Designing a minibinder against a DUF3892 domain-containing protein

The target, a DUF3892 domain-containing protein from a Betaproteobacteria bacterium: MSARRIKAVRTRRLKGNEEVTHLGEGPGSGYRWLSVREVIRAIEAGERFYIEAGSESLLLSVQKASDGRKSLAVGFEPSAELLLTLPRDPG

The starting design, a helical minibinder of 94 residues: NPVTLADLERLFERYFGGDPRRFRERVMELLVERGGVPPEEAERAVRIVESGFKALPPELSQRLLFALAAGDAAAVYRAVRAILRAHREVVSAQ

Co-folded model of the target and the binder:
Amino acid sequence: MSARRIKAVRTRRLKGNEEVTHLGEGPGSGYRWLSVREVIRAIEAGERFYIEAGSESLLLSVQKASDGRKSLAVGFEPSAELLLTLPRDPG
Amino acid sequence: NPVTLADLERLFERYFGGDPRRFRERVMELLVERGGVPPEEAERAVRIVESGFKALPPELSQRLLFALAAGDAAAVYRAVRAILRAHREVVSAQ
Repeated sequence: MSARRIKAVRTRRLKGNEEVTHLGEGPGSGYRWLSVREVIRAIEAGERFYIEAGSESLLLSVQKASDGRKSLAVGFEPSAELLLTLPRDPG
Repeated sequence: NPVTLADLERLFERYFGGDPRRFRERVMELLVERGGVPPEEAERAVRIVESGFKALPPELSQRLLFALAAGDAAAVYRAVRAILRAHREVVSAQ
């Protein structure tokens, strides 16, 4: 089963910080919006997701904080920093 | 028994103190300085390796960790190539 591409994000500002709330995925030009929680659950169920960052396709993984809260990561980065480089479409 | 993510985390802690910078530096050393891989190619490979570390089958990352600990540049190259192949299969099936 091939990985699902994340093409865009929705964000909110919380106390001055921009946070990803949803990921836009799907083949072609359309998007299907999934919440961060839905993507985390899908990864834990064995699905794979990736983003395009420059010339590379980079896989998403789930990171768990010491307090048990889960977040999306790219490699060893638990922050959504690289996800914040994605378009916020639909503009 | 299959390799688990917990097994990987224990090895990563043992060999690199859980420090992604030490891991990346060691991979670059063995690919570039010892293995002769062009630096830009090695950097791209490392980004893929890091993103796949927990996202691809854990056995792949374990093989790389053992090769890094041994300081065996040829084994590191082969382990990285296996990761790149697995990654390509996952993302290029789109």

The site combines an exposed stretch of target strand, around Glu56 to Ser61, with loops bearing Ala3, Arg48 and Phe76. The binder's helices 1 to 3 gather around Phe76, while helix 3, the loop after it and helix 5 meet the strand. All structures and binding outcomes here are computational predictions, not measurements.

Each candidate is made from the best design so far, called the incumbent, and compared with it. Mutations always refer to the binder.

1. What does F12W/K54R/A55R do? Phe12, in helix 1, rests against the target's Phe76. In the loop after helix 3, Lys54 grazes the target's Ser61, while Ala55 touches its Leu59 and hydrogen-bonds through the backbone to its Arg48. Result: The candidate scores far below the incumbent. No reliable binding pose emerges. An arginine at 55 may be crowded and repelled beside the target's Arg48, though the other mutations could contribute.

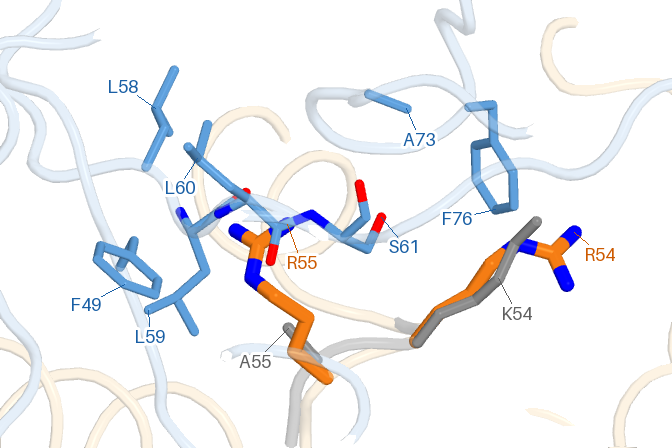
A55R and K54R overlaid on the earlier pose near target Leu59, Leu60 and Ser61, with old side chains gray, new ones orange and target residues blue. The close-ups each come from a single predicted structure, whose polar contacts are dashed; the description keeps to bonds found in a majority of the models.

2. How does A55S/E59S fare? It adds a hydroxyl to Ala55, beside the target's Leu59, and replaces Glu59 in helix 4, which has no lasting target contact. Result: The calculation strongly disfavors it. Its placement is uncertain. Serine is less suited to helices than glutamate, so part of the cost may lie within the binder.

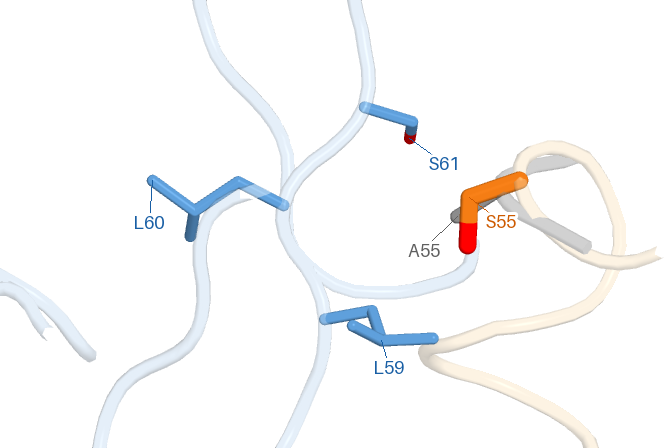
A55S overlaid on the earlier pose, with target Leu59, Leu60 and Ser61.

3. What happens with A55S/Q94G? The same serine comes with a change at terminal Gln94, which hydrogen-bonds to the target's Ser2 and the backbone of its Ala3. Result: This one scores below the incumbent. Ser55 keeps alanine's contacts and adds a hydrogen bond to the target's Leu60 backbone. However, Gly94 makes no steady contact, and the binder's Arg44 leaves the target's Glu56. These losses may outweigh the new bond.

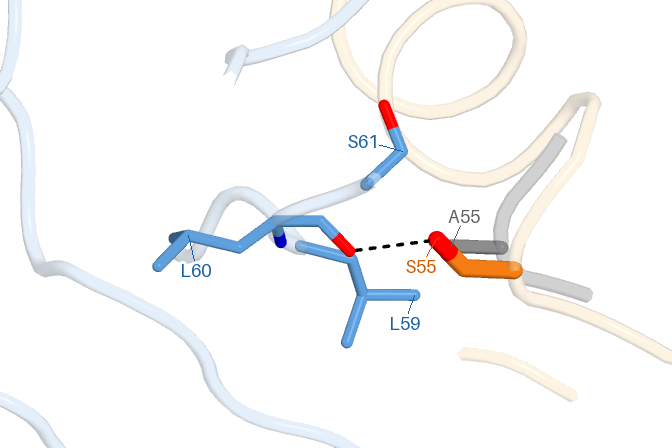
A55S beside target Leu59, Leu60 and Ser61.

4. What comes of S51N/F53L in helix 3? Ser51 fits against the target's Leu58 and Leu59 and hydrogen-bonds to the Leu59 backbone. Phe53 leans on the target's Phe76. Result: The pair is heavily disfavored. The calculation cannot place it with confidence. Asparagine may be too large to sit so near the strand, and leucine gives up contact between aromatic rings.

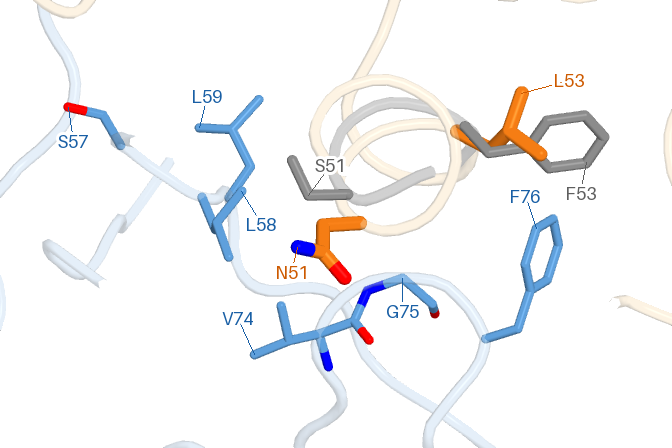
S51N and F53L overlaid on the earlier pose, with target Leu58, Leu59 and Phe76.

5. How does F23L/F53W/H87N compare? Phe23, in helix 2, and Phe53 both touch the target's Phe76. His87, in helix 5, lies against the target's Ser57 and Leu59 and hydrogen-bonds to the Ser57 backbone. Result: It scores far below the incumbent. There is no dependable pose to inspect. Shrinking one phenylalanine and enlarging another may distort the pocket for Phe76, while asparagine offers the strand less surface than histidine.

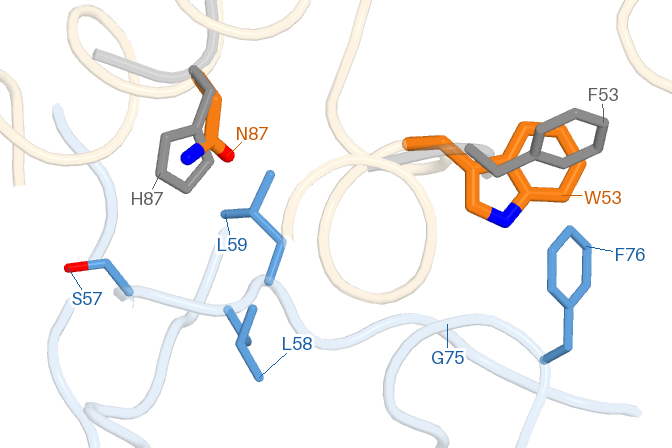
H87N and F53W overlaid on the earlier pose, with target Ser57, Leu59 and Phe76.

6. What is the effect of R47T/H87S/V90L? Arg47, in helix 3, forms a salt bridge with the target's Glu56, and His87 meets the strand. Val90, in helix 5, touches the target's Ala3 and Arg48 and shares a backbone hydrogen bond with Ala3. Result: The score is far below the incumbent's. The binding arrangement is unresolved. Threonine cannot supply arginine's charge, nor serine histidine's reach, so the predicted hold on the strand probably suffers.

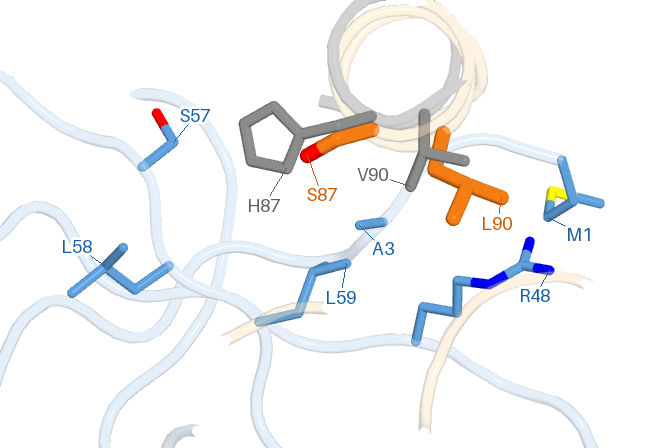
V90L and H87S overlaid on the earlier pose, with target Ala3, Arg48, Ser57 and Leu59.

7. Where does E50D/L56F/Q94E land? Glu50, in helix 3, lies against the target's Phe76, the loop residue Leu56 against its Leu59, and Gln94 bonds to its Ser2 and Ala3. Result: The calculation disfavors it by a wide margin. Asp50 and Phe56 keep the same partners, and the binder's Arg24 gains a salt bridge to the target's Glu77. Glu94 loses the terminal hydrogen bonds, but the contacts do not clearly explain so large a drop.

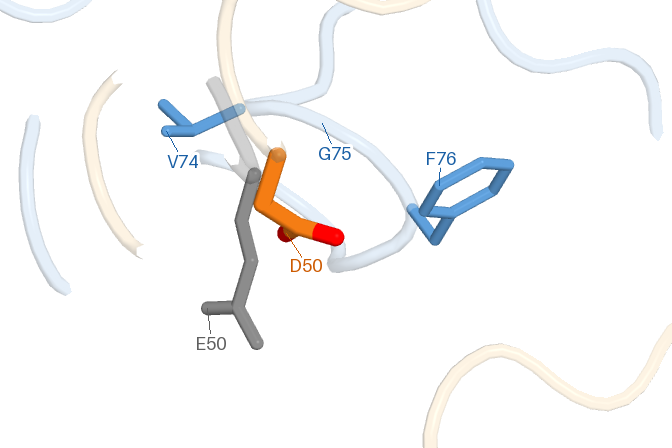
E50D beside target Val74, Gly75 and Phe76.

8. What does V46L/A55V bring? Val46, in helix 3, has no steady target contact. Ala55 touches the target's Leu59 and bonds through its backbone to the target's Arg48. Result: The candidate scores above the incumbent and replaces it, carrying both mutations forward. Val55 loses that hydrogen bond but nestles against the target's Arg48, Leu59 and Ser61, and the salt bridge from binder Arg24 to target Glu77 appears. Valine plausibly fills space that alanine leaves open. Leu46 stays off the target, yet may help by adjusting the binder's own packing.

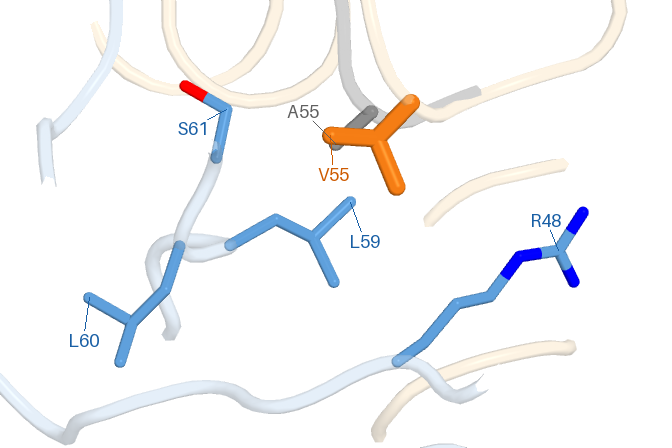
A55V among target Arg48, Leu59, Leu60 and Ser61.

9. What follows from E50M/P57W? Glu50 contacts the target's Phe76, and Pro57, in the loop after helix 3, only brushes the target's Arg48. Result: This pair scores far below the incumbent. Its pose is unreliable. Methionine is a reasonable neighbor for an aromatic ring in principle, but exchanging rigid proline for bulky tryptophan may reshape the loop that holds Val55.

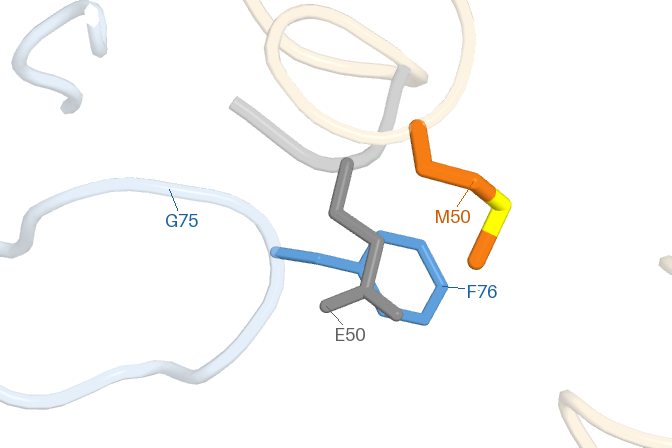
E50M beside target Gly75 and Phe76.

10. How is S51E/P57D/A93N judged? Ser51 bonds to the target's Leu59 backbone, while Pro57 and the tail residue Ala93 skim its Arg48 and Ser2, respectively. Result: It is strongly disfavored. No convincing complex is predicted. Glutamate at 51 would press a longer, charged side chain against the target's leucines and backbone, a likely source of trouble.

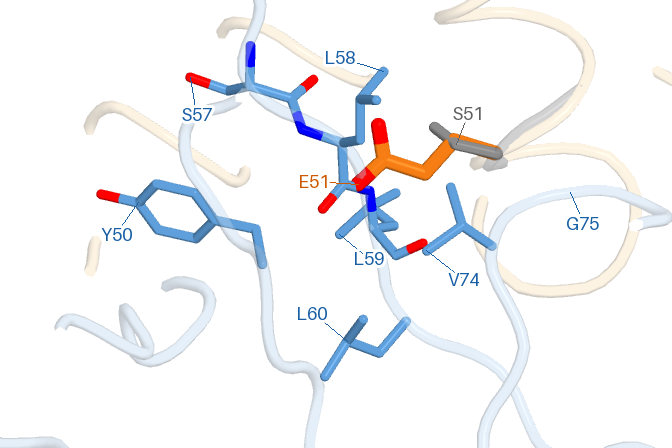
S51E overlaid on the earlier pose, with target Ser57, Leu58, Leu59 and Leu60.

11. What about P20Y/S51L/L56V? Pro20, in helix 2, touches the target's Phe76, and both Ser51 and Leu56 touch its Leu59. Result: The calculation puts it far below the incumbent. Its position on the target is uncertain. Leucine at 51 cannot make serine's side-chain hydrogen bond. Since asparagine and glutamate there also accompany large drops, limited room is a plausible shared cause, although none is tested alone.

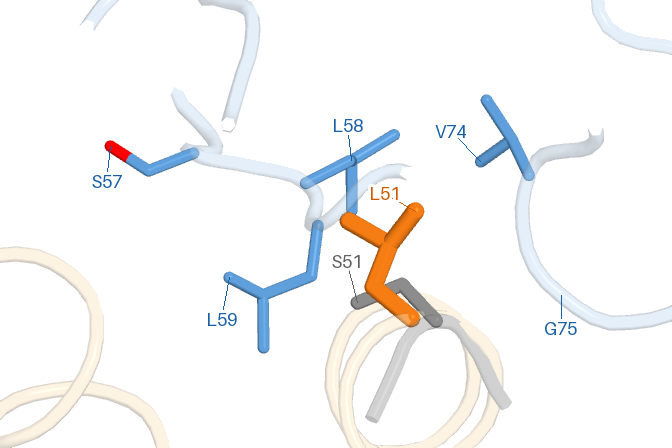
S51L overlaid on the earlier pose, with target Ser57, Leu58 and Leu59.

12. What does H87S/V90M do in helix 5? His87 bonds to the target's Ser57 backbone and covers its Leu59, while Val90 contacts its Ala3 and Arg48. Result: The candidate is heavily disfavored. Ser87 loses the hydrogen bond and scarcely reaches the strand. Met90 keeps the backbone bond to the target's Ala3, but its packing shifts from Ala3 toward Leu59, with Arg48 retained. Methionine apparently cannot make up for the missing histidine ring.

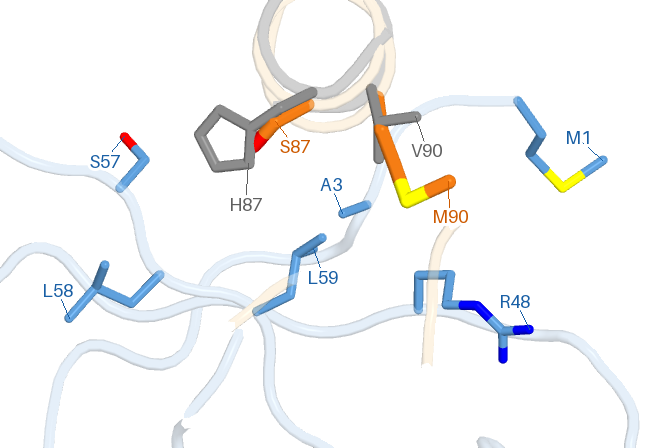
V90M and H87S with target Ala3, Arg48, Ser57 and Leu59.

13. How does E50D/F53M/V55A perform? Glu50 and Phe53 flank the target's Phe76, and Val55, which returns to alanine, touches the target's Arg48, Leu59 and Ser61. Result: Its score lies far below the incumbent's. The calculation finds no trustworthy pose. Losing an aromatic ring at one patch and valine's bulk at another may loosen both.

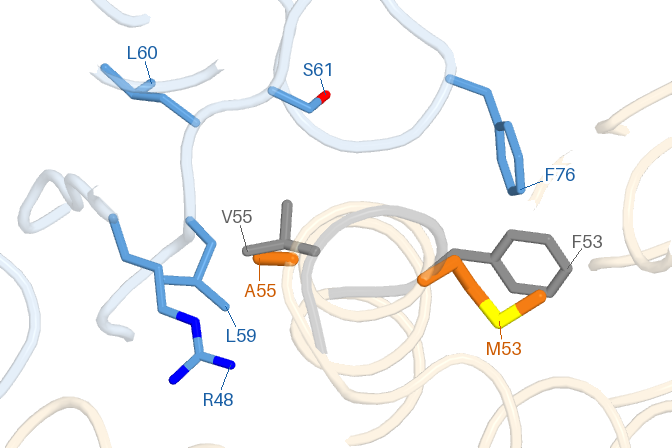
V55A and F53M overlaid on the earlier pose, with target Arg48, Leu59, Ser61 and Phe76.

14. What is the outcome of P20L/R24M/V55I? In helix 2, Pro20 meets the target's Phe76 and Arg24 pairs with its Glu77. Val55, beside the target's Leu59, grows by one carbon. Result: These mutations are strongly disfavored together. The pose is left in doubt. Methionine cannot form the salt bridge, and losing proline may alter helix 2, so isoleucine's own effect remains unknown.

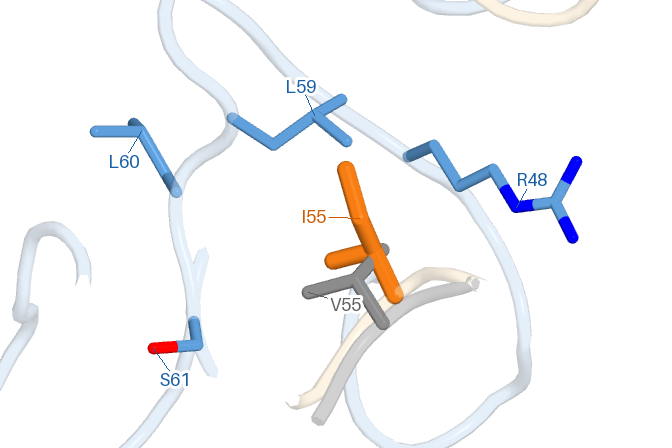
V55I overlaid on the earlier pose, with target Arg48, Leu59 and Ser61.

15. Where does R24W/K54E/E89S stand? Arg24 pairs with the target's Glu77, and Lys54 lightly touches its Ser61, Val62 and Gly75. Glu89, in helix 5, grazes the target's Ser2. Result: It scores far below the incumbent. No clear binding mode emerges. Removing the positive charge at 24 and reversing the one at 54 may spoil the electrostatic match near the target's Glu77.

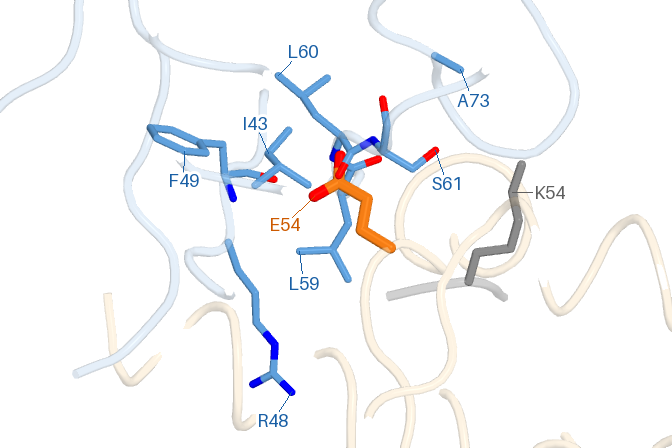
K54E overlaid on the earlier pose, with target Leu59, Leu60, Ser61 and Ala73.

16. What results from F23I/I48K? Phe23 borders the target's Phe76, and Ile48, in helix 3, rests on its Glu56. Result: The calculation strongly disfavors the pair. It yields no dependable placement. Lysine could in principle pair with Glu56, but losing nonpolar packing at 48 and the ring at 23 may cost more.

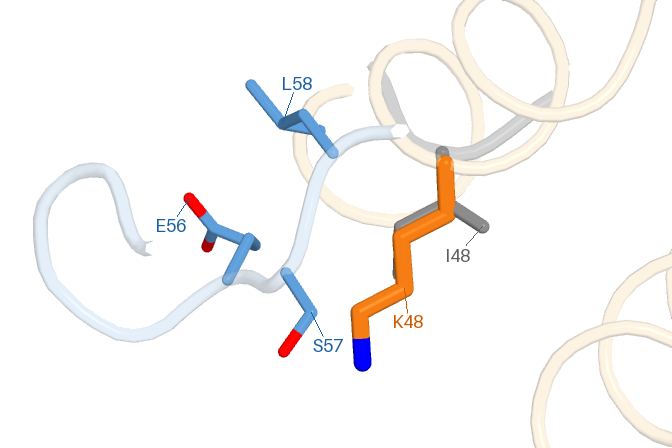
I48K overlaid on the earlier pose, with target Glu56, Ser57 and Leu58.

17. How do the rings of I48H/E50W fare? They replace Ile48, against the target's Glu56, and Glu50, against its Phe76. Result: The candidate comes in far below the incumbent. His48 keeps the target's Glu56, reaches its Leu58 and bonds to its Ser57 backbone, and the binder's Ser51 gains a bond to the target's Gly75 backbone. Trp50 touches the target's Phe76, as the binder's Arg24 and Leu46 now do. But binder Phe12 and Phe23 lose that ring, and the salt bridge to Glu77 breaks. Tryptophan may displace Phe76 from its pocket, at a cost the new contacts do not repay.

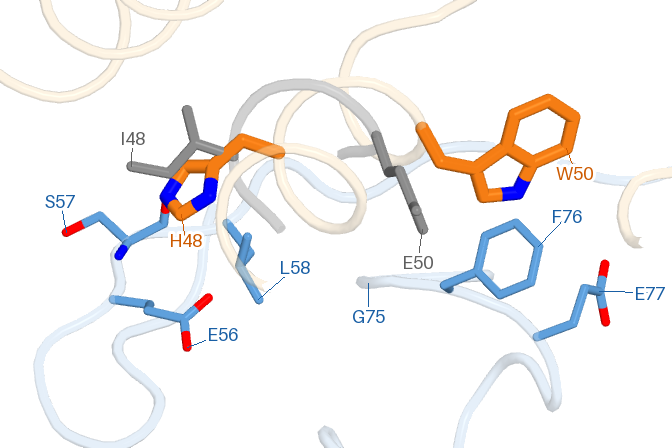
I48H and E50W with target Glu56, Ser57, Leu58, Phe76 and Glu77.

18. What does G35A/E50S/Q94N change? Glu50 touches the target's Phe76. Neither Gly35, in helix 2, nor Gln94 has a steady target contact in the incumbent. Result: The calculation favors this candidate, which becomes the incumbent with all three mutations. Ser50 still touches the target's Phe76, and the binder's Lys54 gains a hydrogen bond to the target's Val62 backbone. Ala35 and Asn94 make no steady contact. A small, uncharged residue may suit the edge of the Phe76 pocket, and alanine may stabilize helix 2, but their shares cannot be separated.

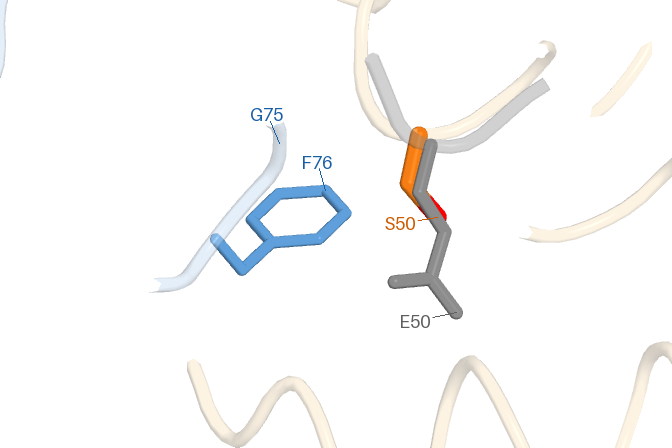
E50S beside target Gly75 and Phe76.

The best design overall is candidate 18, carrying G35A/V46L/E50S/A55V/Q94N. It scores far above the starting design, and its interface is predicted with confidence.

Final sequence: NPVTLADLERLFERYFGGDPRRFRERVMELLVERAGVPPEEAERALRIVSSGFKVLPPELSQRLLFALAAGDAAAVYRAVRAILRAHREVVSAN

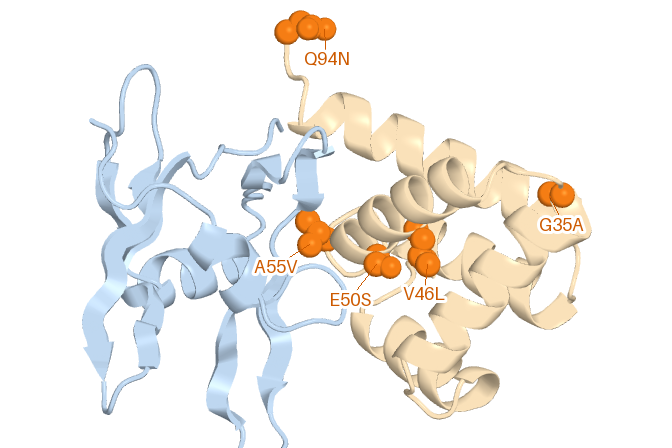
The final complex, with the target pale blue, the binder pale orange and side chains that differ from the start shown as orange spheres.

What does this target want from a binder? Every candidate combines mutations, so preferences at single positions are inferences. Around the target's Phe76, the predictions favor a nonpolar pocket formed by the binder's Phe12, Pro20, Phe23 and Phe53, with small, neutral Ser50 at its edge. They also favor positive charges facing the target's acids, binder Arg24 opposite Glu77 and binder Arg47 opposite Glu56, where Arg44 also rests.

Along the strand, the predictions favor the binder's compact Ser51 and ring-bearing His87, each hydrogen-bonded to the target backbone, with Lys54 reaching the backbone of target Val62. Modest nonpolar side chains complete the fit: binder Val55 and Leu56 on the target's Leu59, Val90 on its Ala3 and Arg48, and Val91 on its Tyr50 and Ser57.

The predictions disfavor candidates that enlarge Ser51, shrink His87, replace the pocket's phenylalanines or the loop's Pro57, put tryptophan at 50, or remove the salt-bridging arginines. Extra contacts alone do not ensure stronger predicted binding, especially when they displace existing ones.